Engineer: The target is an NRDE family protein: MCLVAISYKQNKEFPLIMLANRDEFYDRPSKRVHFWEDHPDIYAGRDVERGGTWLGVTKSGRLACVTNIREPLNETEDHEFISRGELVRGFLSSTTPAKEYVESIRQQKDDFQGFNLIAGTIDDVYYYSNRLHAVQKLIPGNYYVSNSTLNVTWPKIDTLKTAVETEIMNETAYPALIDKGLHILQSTMTYPDHALPDTGVGLELERLLSPVFIQSETYGTRVSTIVLFDKDGKRFIAEQGYGENGVQEERIEKIIHRNA

The starting binder, which receives all the mutations, is a nanobody: QVQLVESGGGLVQAGGSLRLSCAASGFKRRNMGMGWYRQAPGKQRELVAAIVFRDKINYADFVEGRFTISRGNAKNTVYLQMNSLSVEDTAVYYCATVDGDRDGDFLLYWGQGTQVTVSS

Predicted complex (target, then binder):
């Protein structure tokens, strides 16, 4: 997954708001959001090739997501890495408290290529990247991450931050939040070359990967996801699908009620 | 592993032309694009021209219409036709390509480079 914004305990009606884009090759098979057969508590999309996921929630109130870190890689080392999607599946399929889980991942940091992991519940959310040293408990605030570490100021992060602050923070109606969130995640704004990050992929790919919403013939945004946790424990999930060149596919919406 | 083979460099007089070629093989998943970079002594490596995806072509500003990047008939082959060469074009020219790996990471690969020397 390539982009996440989190509003944590900032919105009056929604203590947690997550906006996310998953960018990937269009021909990589995945399943849209569903309850998993082998882990019926999990509601998430699923990567068919590796069996994990990039973002999910559970009926019990867990959430997690992961982004890749884009960086120069040594050609000979990647064949021994565990899929980063297992970081999310592992948390969602367990009952281990979020702090303990994320600390255990820190002990295994070298088993994975570079990542950002966000995992927790509405009561406590933790962030860890294997390119940083410490597990961080999130305090109330807004957080943004793409393919570097948390809150690194890429141009698309600035675009996303401004939009969340102006359009999301004061919106308290669930249908409007979904629509505004999906619209924010569709921004095709581009940036001048000198503002782009250098992550070792070359200028042409830095340009292609620079918008919030990526579209091309082979690689781009596959799904945009909005996750809302309301103050009463209901969870709202919307997933908008996309195909080649950003052709819109089915939107799937789900309300997960609090287990009482 | 991706392998890149460049050719076509050499010595040429100012105002002359050269054609560079590059063939790539060994992609793990997908060739995302191919291009040419150059590096003069004591300077940073800089983009010259690239083809990304099917046919999206980008040129550096200093090219000013003098160079043309094109695909070859052979799979994963690109050419750089360089016309109206000047002394400022003297550099090592590198072929570069990007491969999308198994987990959606992008890997940039470089050739060994071919020397272009433009005499006045």
């Amino acid at each position: 997954m390539c982009l996440v914004a989190i509003s944590y305990k900032q919105n009056k009606e929604f203590p947690l708001i997550m906006l996310a884009n998953r960018d990937e090759f269009y021909d990589r098979p995945s399943k849209r959001v569903h309850f998993w057969e082998d882990h019926p508590d999990i509601y998430a999309g699923r990567d068919v090739e590796r069996g994990g996921t990039w973002l999910g929630v559970t009926k019990s109130g867990r959430l997690a997501c992961v982004t890749n870190i884009r960086e120069p890689l040594n050609e000979t080392e990647d064949h021994e890495f565990i899929s980063r999607g297992e970081l999310v599946r592992g948390f969602l399929s367990s009952t281990t408290p979020a702090k303990e889980y994320v600390e255990s991942i820190r002990q295994q940091k070298d088993d994975f290529q570079g990542f950002n992991l966000i995992a927790g519940t509405i009561d406590d959310v933790y962030y860890y990247s294997n390119r940083l040293h410490a597990v961080q408990k999130l305090i109330p605030g807004n957080y943004y991450v793409s393919n570097s570490t948390l809150n690194v100021t890429w141009p698309k992060i600035d675009t996303l931050k401004t939009a969340v602050e102006t359009e999301i923070m004061n919106e308290t109606a669930y249908p409007a939040l979904i629509d505004k969130g999906l619209h924010i995640l569709q921004s095709t704004m581009t940036y001048p070359d000198h503002a782009l990050p250098d992550t070792g992929v070359g200028l042409e790919l830095e340009r292609l990967l620079s918008p919030v919403f990526i579209q091309s013939e082979t690689y781009g945004t596959r799904v945009s996801t909005i996750v809302l946790f309301d103050k009463d424990g209901k969870r709202f999930i919307a997933e908008q699908g996309y195909g080649e060149n950003g052709v819109q596919e089915e939107r799937i919406e789900k309300i997960i009620h609090r287990n009482a | 592993q991706v392998q890149l083979v460049e050719s076509g460099g050499g010595l040429v007089q100012a105002g002359g032309s050269l054609r560079l070629s590059c063939a790539a093989s060994g992609f793990k998943r997908r060739n995302m694009g191919m291009g040419w970079y150059r590096q003069a002594p004591g300077k940073q490596r800089e983009l010259v021209a690239a083809i990304v995806f099917r046919d999206k072509i980008n040129y550096a500003d200093f090219v000013e219409g003098r160079f043309t990047i094109s695909r070859g008939n052979a799979k994963n082959t690109v050419y750089l036709q360089m016309n109206s060469l000047s002394v400022e074009d003297t550099a090592v020219y590198y072929c570069a390509t990007v491969d999308g790996d198994r987990d959606g990471d992008f890997l940039l690969y470089w050739g060994q480079g071919t020397q272009v020397t433009v005499s006045s």

With each chain numbered sequentially, not by an antibody scheme, how does it sit?

Analyst: The binder's Met32, Phe53, Val98 and Phe106 cover a hydrophobic surface that includes target Phe25, Val201, Leu205, Leu208 and Tyr219. In CDR3, Asp103 and Asp105 form salt bridges with target Arg50 and Arg84 respectively, while Arg29 and Arg30 in CDR1 pair with target Asp27. All structures and outcomes here are computed, with no experiment behind them.

Engineer: Binder Phe53 rests on target Leu208 and Ser216, and binder Arg54 grazes target Glu217. What is the expected affinity change with glutamine in place of Phe53 and serine in place of Arg54?

Analyst: An increase, so both mutations enter the parent sequence, the best design so far. Gln53 keeps the packing and adds hydrogen bonds to target Ser216 and Thr218, while Ser54 hardly meets the target. Those bonds may explain the gain, though the two mutations' effects are not separated.

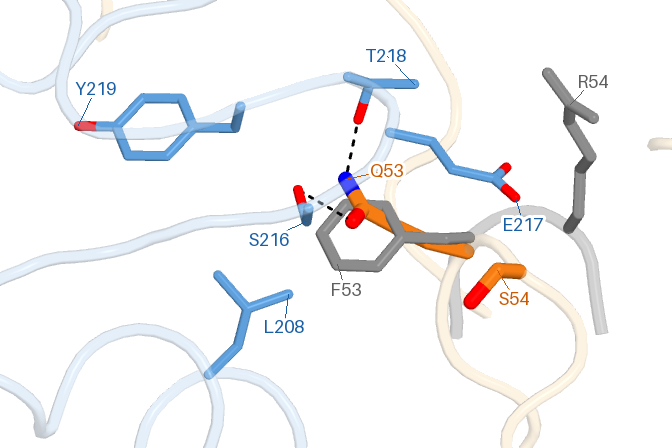
Glutamine in place of Phe53 and serine in place of Arg54, with old side chains gray, new ones orange, and target residues, including Ser216 and Thr218, blue. Here and below, any dashes link polar atoms that lie close in one sampled model; some don't hold up in repeat predictions, and the text doesn't count them.

Engineer: Binder Met32 now lies against target Phe25 and Tyr219, and binder Ser54 skims target Glu217. Any binding benefit from phenylalanine in place of Met32 with arginine in place of Ser54?

Analyst: None, the pair is a predicted liability. Phe32 keeps target Phe25 but trades Tyr219 for Leu205 and Leu208, Arg54 stays marginal, and binder Phe106 loses target Val201. The rigid ring may disturb neighboring packing, but cannot be blamed alone.

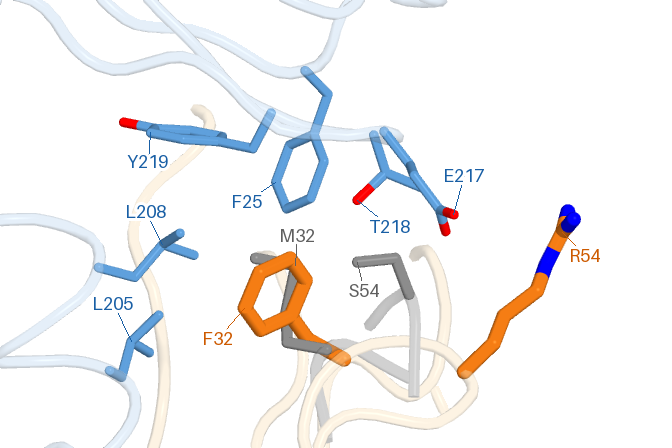
Phenylalanine in place of Met32 and arginine in place of Ser54, with target Phe25, Leu205 and Glu217.

Engineer: Binder Val98 touches target Leu205. Rate isoleucine in place of Val98 as positive, negative or null for affinity.

Analyst: Positive, by prediction, and it joins the parent sequence. Ile98 reaches target Val201 as well as Leu205, so its extra carbon probably fills hydrophobic space. CDR1 contacts also shift: binder Arg30 gains a salt bridge to target Glu49, and binder Lys28 loses one to target Asp78.

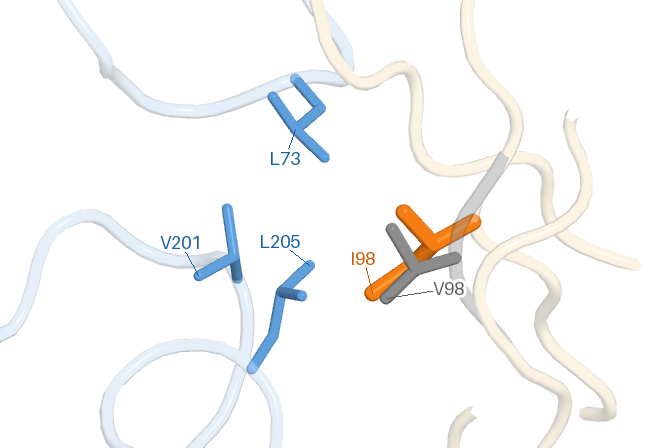
Isoleucine in place of Val98, with target Val201 and Leu205.

Engineer: Binder Gly104 only brushes target Glu24, Arg28 and Asn68. Does alanine in place of Gly104 bring stronger binding than the parent sequence has?

Analyst: No, predicted binding weakens sharply, and the variant has no reliable placement. The loop may need glycine's backbone freedom, or lack room for a methyl group.

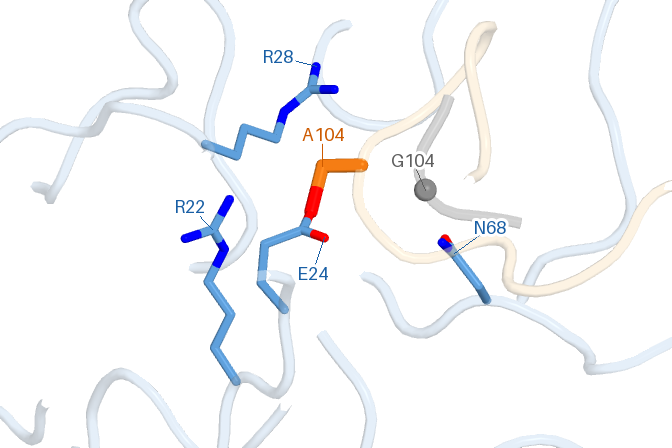
Alanine in place of Gly104, with target Glu24, Arg28 and Asn68.

Engineer: Binder Arg102 lies against target Arg50 despite their like charges, and its backbone hydrogen-bonds to target Arg28. Binder Asp105 pairs with target Arg84 and hydrogen-bonds to Gln113. What affinity change is expected from phenylalanine in place of Arg102 and glutamine in place of Asp105?

Analyst: A large decrease. Phe102 keeps only the backbone bond. Gln105 touches target Gln113 and bonds to the backbone of target Ile69, but forms no salt bridge. Losing that charge pair is a plausible cost, though either mutation could be responsible.

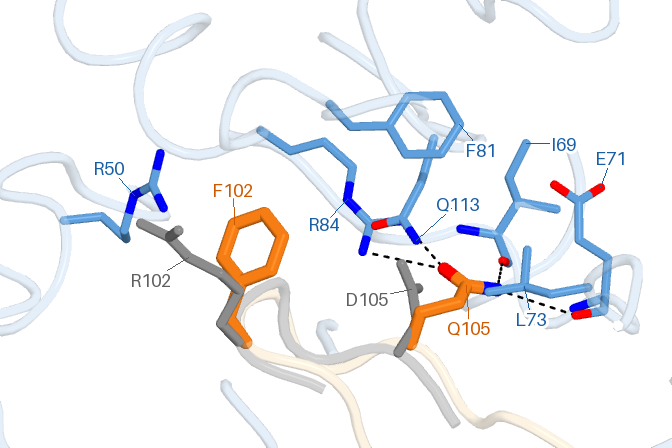
Phenylalanine in place of Arg102 and glutamine in place of Asp105, with target Arg50, Arg84 and Gln113.

Engineer: With binder Arg102 beside target Arg50, is there any benefit from aspartate in place of Arg102?

Analyst: None, it is a large predicted liability in this parent sequence. Asp102 keeps the backbone bond and removes the like-charge pairing, but no longer packs against target Arg50. Binder Arg29 also takes over target Glu49 from binder Arg30. These changes do not clearly explain so large a drop.

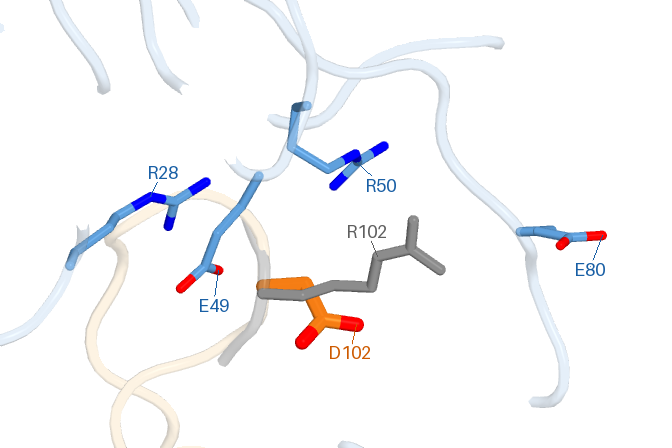
Aspartate in place of Arg102, with target Arg28, Glu49 and Arg50.

Engineer: Binder Gln53 now contacts target Leu208 and Ser216, and hydrogen-bonds to the Glu217 and Thr218 backbone and the Thr218 side chain. Is tyrosine in place of Gln53 positive, negative or null?

Analyst: Strongly negative, the prediction says, with no trustworthy bound arrangement. A bulky ring probably cannot reproduce the amide's hydrogen bonds to that loop.

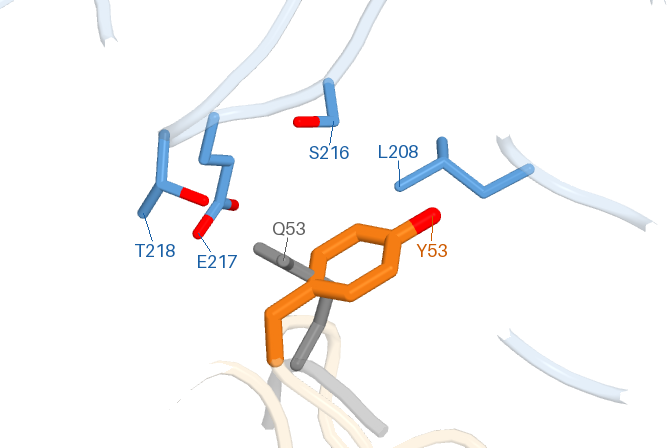
Tyrosine in place of Gln53, with target Ser216, Glu217 and Thr218.

Engineer: Binder Arg102 still meets target Arg28 and Arg50. Does tyrosine in place of Arg102 strengthen binding?

Analyst: No, modelled binding is much weaker. Tyr102 loses the backbone bond and merely skims target Arg50 and Gln113, while binder Arg30 loses target Glu49. The ring may unseat this stretch of CDR3.

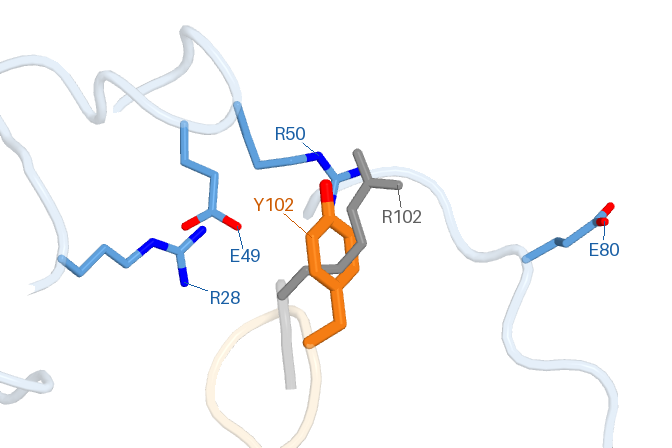
Tyrosine in place of Arg102, with target Arg28 and Arg50.

Engineer: Binder Asp105 holds target Arg84 and Gln113. What is the expected affinity change for glutamate in place of Asp105?

Analyst: A large decrease. Glu105 retains the salt bridge and packs against target Arg84, but the hydrogen bond to target Gln113 goes and CDR1 contacts rearrange. Since the charge is unchanged, side-chain length seems to matter.

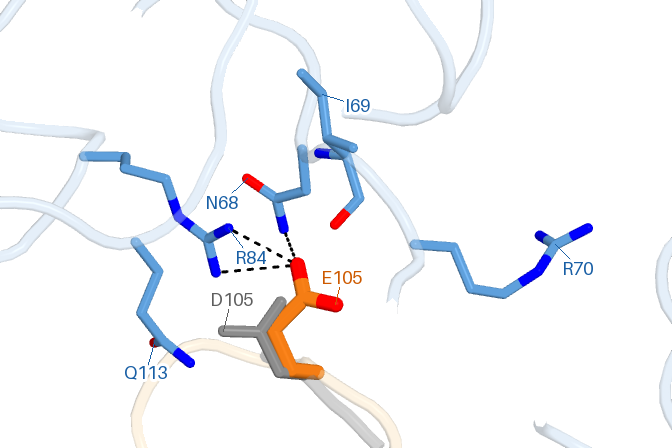
Glutamate in place of Asp105, with target Arg84 and Gln113.

Engineer: Binder Gln53 bonds to target Glu217 and Thr218. Any benefit from histidine in place of Gln53?

Analyst: None, it is a serious predicted liability, and no convincing complex emerges. Histidine can form hydrogen bonds too, so the site probably depends on glutamine's particular reach and shape.

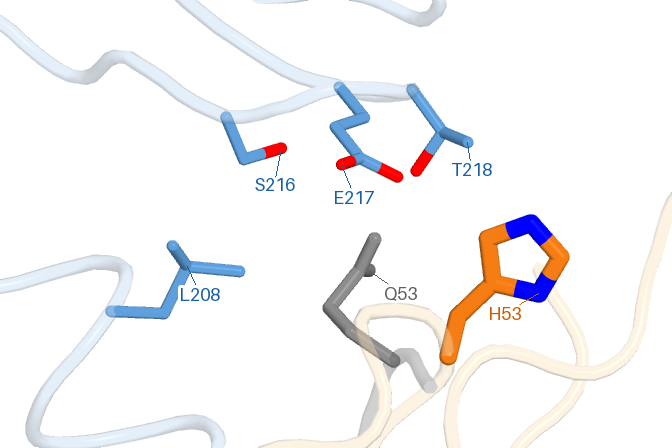
Histidine in place of Gln53, with target Glu217 and Thr218.

Engineer: Binder Gly100 makes only faint contact with target Phe25. How does isoleucine in place of Gly100 rate for affinity?

Analyst: Positive, as computed, and it is carried into the parent sequence. Ile100 nestles against target Phe25 and Tyr219, probably burying aromatic surface that glycine leaves open. Among other shifts, binder Arg102 gains a salt bridge to target Glu49, while binder Phe106 gives up target Tyr219. Binder Asp105 now touches target Gln113 without a hydrogen bond.

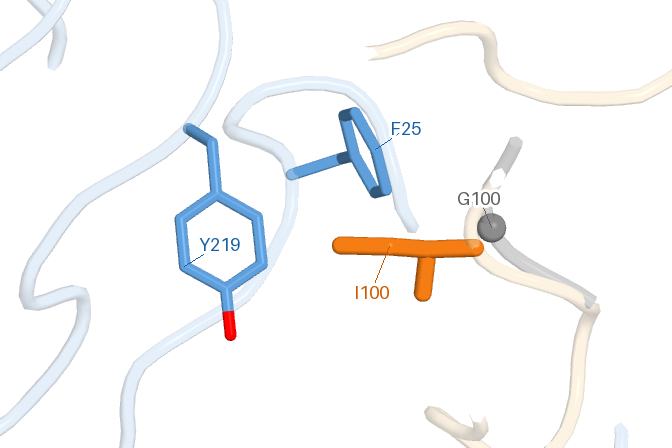
Isoleucine in place of Gly100, with target Phe25 and Tyr219.

Engineer: Binder Asp103 pairs with target Arg50, and its backbone bonds to target Asn68 and Arg84. Binder Asp105 pairs with that same Arg84. Do glycine in place of Asp103 and leucine in place of Asp105 give stronger binding?

Analyst: No, predicted binding falls steeply, and the binder's position becomes uncertain. Removing both carboxylates probably leaves the target arginines without partners, though each mutation's share is unknown.

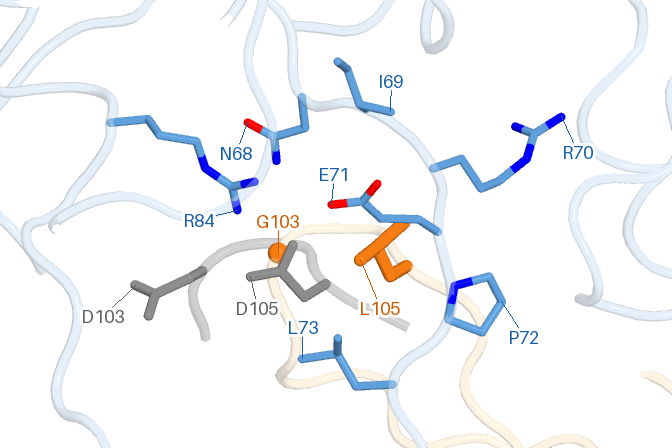
Glycine in place of Asp103 and leucine in place of Asp105, laid onto the parent's pose, with target Asn68 and Arg84.

Engineer: Binder Arg102 now pairs with target Glu49, while still near target Arg28 and Arg50. What change is expected from aspartate in place of Arg102 in this parent sequence?

Analyst: None to speak of, so arginine stays. Asp102 keeps the backbone bond and bridges to target Arg50 instead of Glu49, and binder Asp103 gains target Ser83. One salt bridge apparently replaces another. The parent in which this mutation fares badly differs only at position 100, so context matters.

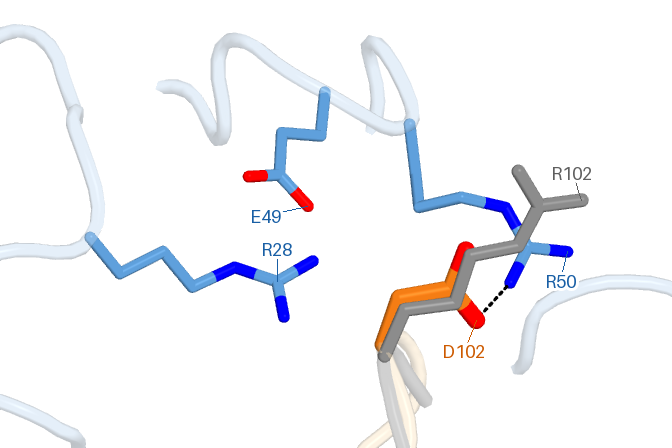
Aspartate in place of Arg102, with target Glu49 and Arg50.

Engineer: Binder Arg30 leans on target Phe25 and pairs with target Asp27. Any benefit from lysine in place of Arg30?

Analyst: None, it is a predicted liability. Lys30 loses the salt bridge and scarcely reaches target Phe25 and Glu217, and binder Gln53 loses its bond to the target's Thr218 backbone. Arginine's longer side chain and flat tip probably serve packing and pairing together.

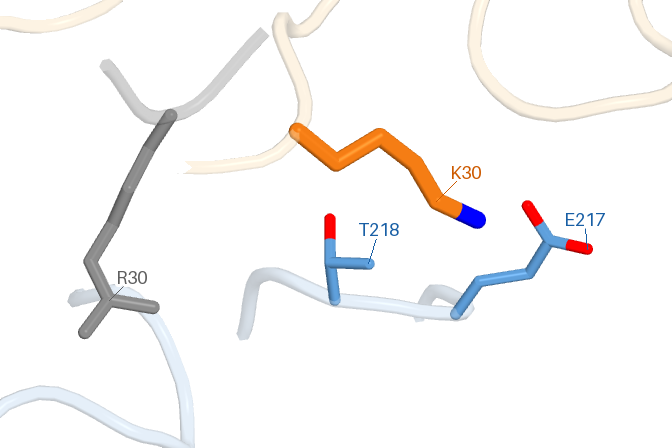
Lysine in place of Arg30, with the old binder laid onto the new pose and target Glu217 and Thr218 drawn.

Engineer: Binder Lys56 grazes target Glu204. Binder Phe106 sits among target Arg70, Pro72, Val201 and Leu209, and bonds backbone to backbone with target Leu73. Rate arginine in place of Lys56 together with proline in place of Phe106.

Analyst: Strongly negative for predicted affinity, with no dependable pose. Proline lacks both the aromatic ring and a backbone NH, making it the likelier cause, although this variant does not isolate it.

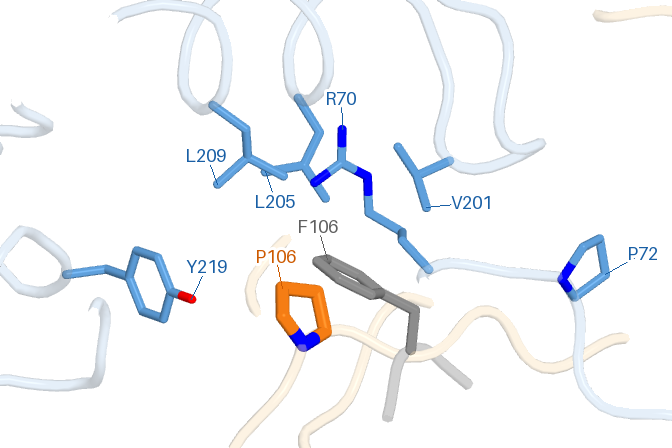
Proline in place of Phe106, with target Pro72, Val201 and Leu209.

Engineer: Binder Ile98 covers target Val201 and Leu205, and binder Arg102 engages target Arg28 and Glu49. Do aspartate in place of Ile98 and lysine in place of Arg102 strengthen binding?

Analyst: No, computed binding is far weaker, and the variant cannot be placed with confidence. Burying a charge against hydrophobic residues is probably costly, though lysine may contribute too.

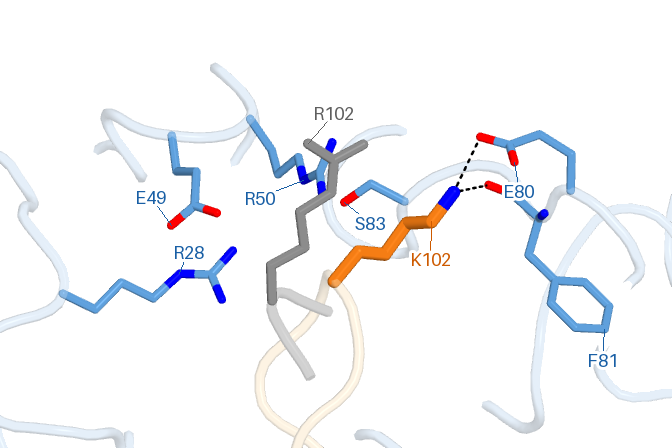
Lysine in place of Arg102, with target Arg28, Glu49 and Arg50.

Engineer: Which design is best overall?

Analyst: The one carrying Gln53, Ser54, Ile98 and Ile100. It is predicted to bind far better than the start, with moderate confidence in its interface: QVQLVESGGGLVQAGGSLRLSCAASGFKRRNMGMGWYRQAPGKQRELVAAIVQSDKINYADFVEGRFTISRGNAKNTVYLQMNSLSVEDTAVYYCATIDIDRDGDFLLYWGQGTQVTVSS

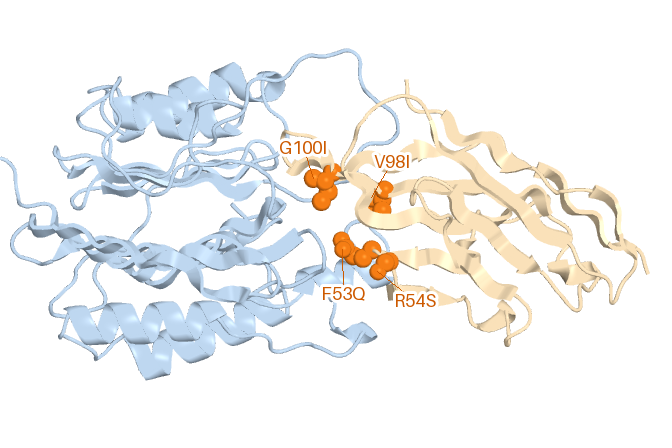
The whole final complex, with the target pale blue, the binder pale orange and side chains that differ from the start as orange spheres.

Engineer: What does this target want from a binder?

Analyst: The predictions favor hydrophobic cover for target Phe25, Val201, Leu205, Leu209 and Tyr219, supplied by binder Met32, Ile98, Ile100 and Phe106. They also favor precisely sized polar partners: binder Asp103 and Asp105 for target Arg50 and Arg84, binder Arg30 for target Asp27, and binder Gln53 and Ser54, both hydrogen-bonded in the final design, for the target loop around Glu217. The backbones of binder Phe106 and Leu108 also bond to the target backbone around Leu73.

They disfavor tyrosine or histidine at binder position 53 and even alanine at 104. Paired mutations also suggest avoiding a charge at 98 and proline at 106. Position 102 suits arginine, fares badly with aromatic rings, and tolerates aspartate only once Ile100 is present. Keeping the charge is not enough, since glutamate at 105 and lysine at 30 both weaken predicted binding.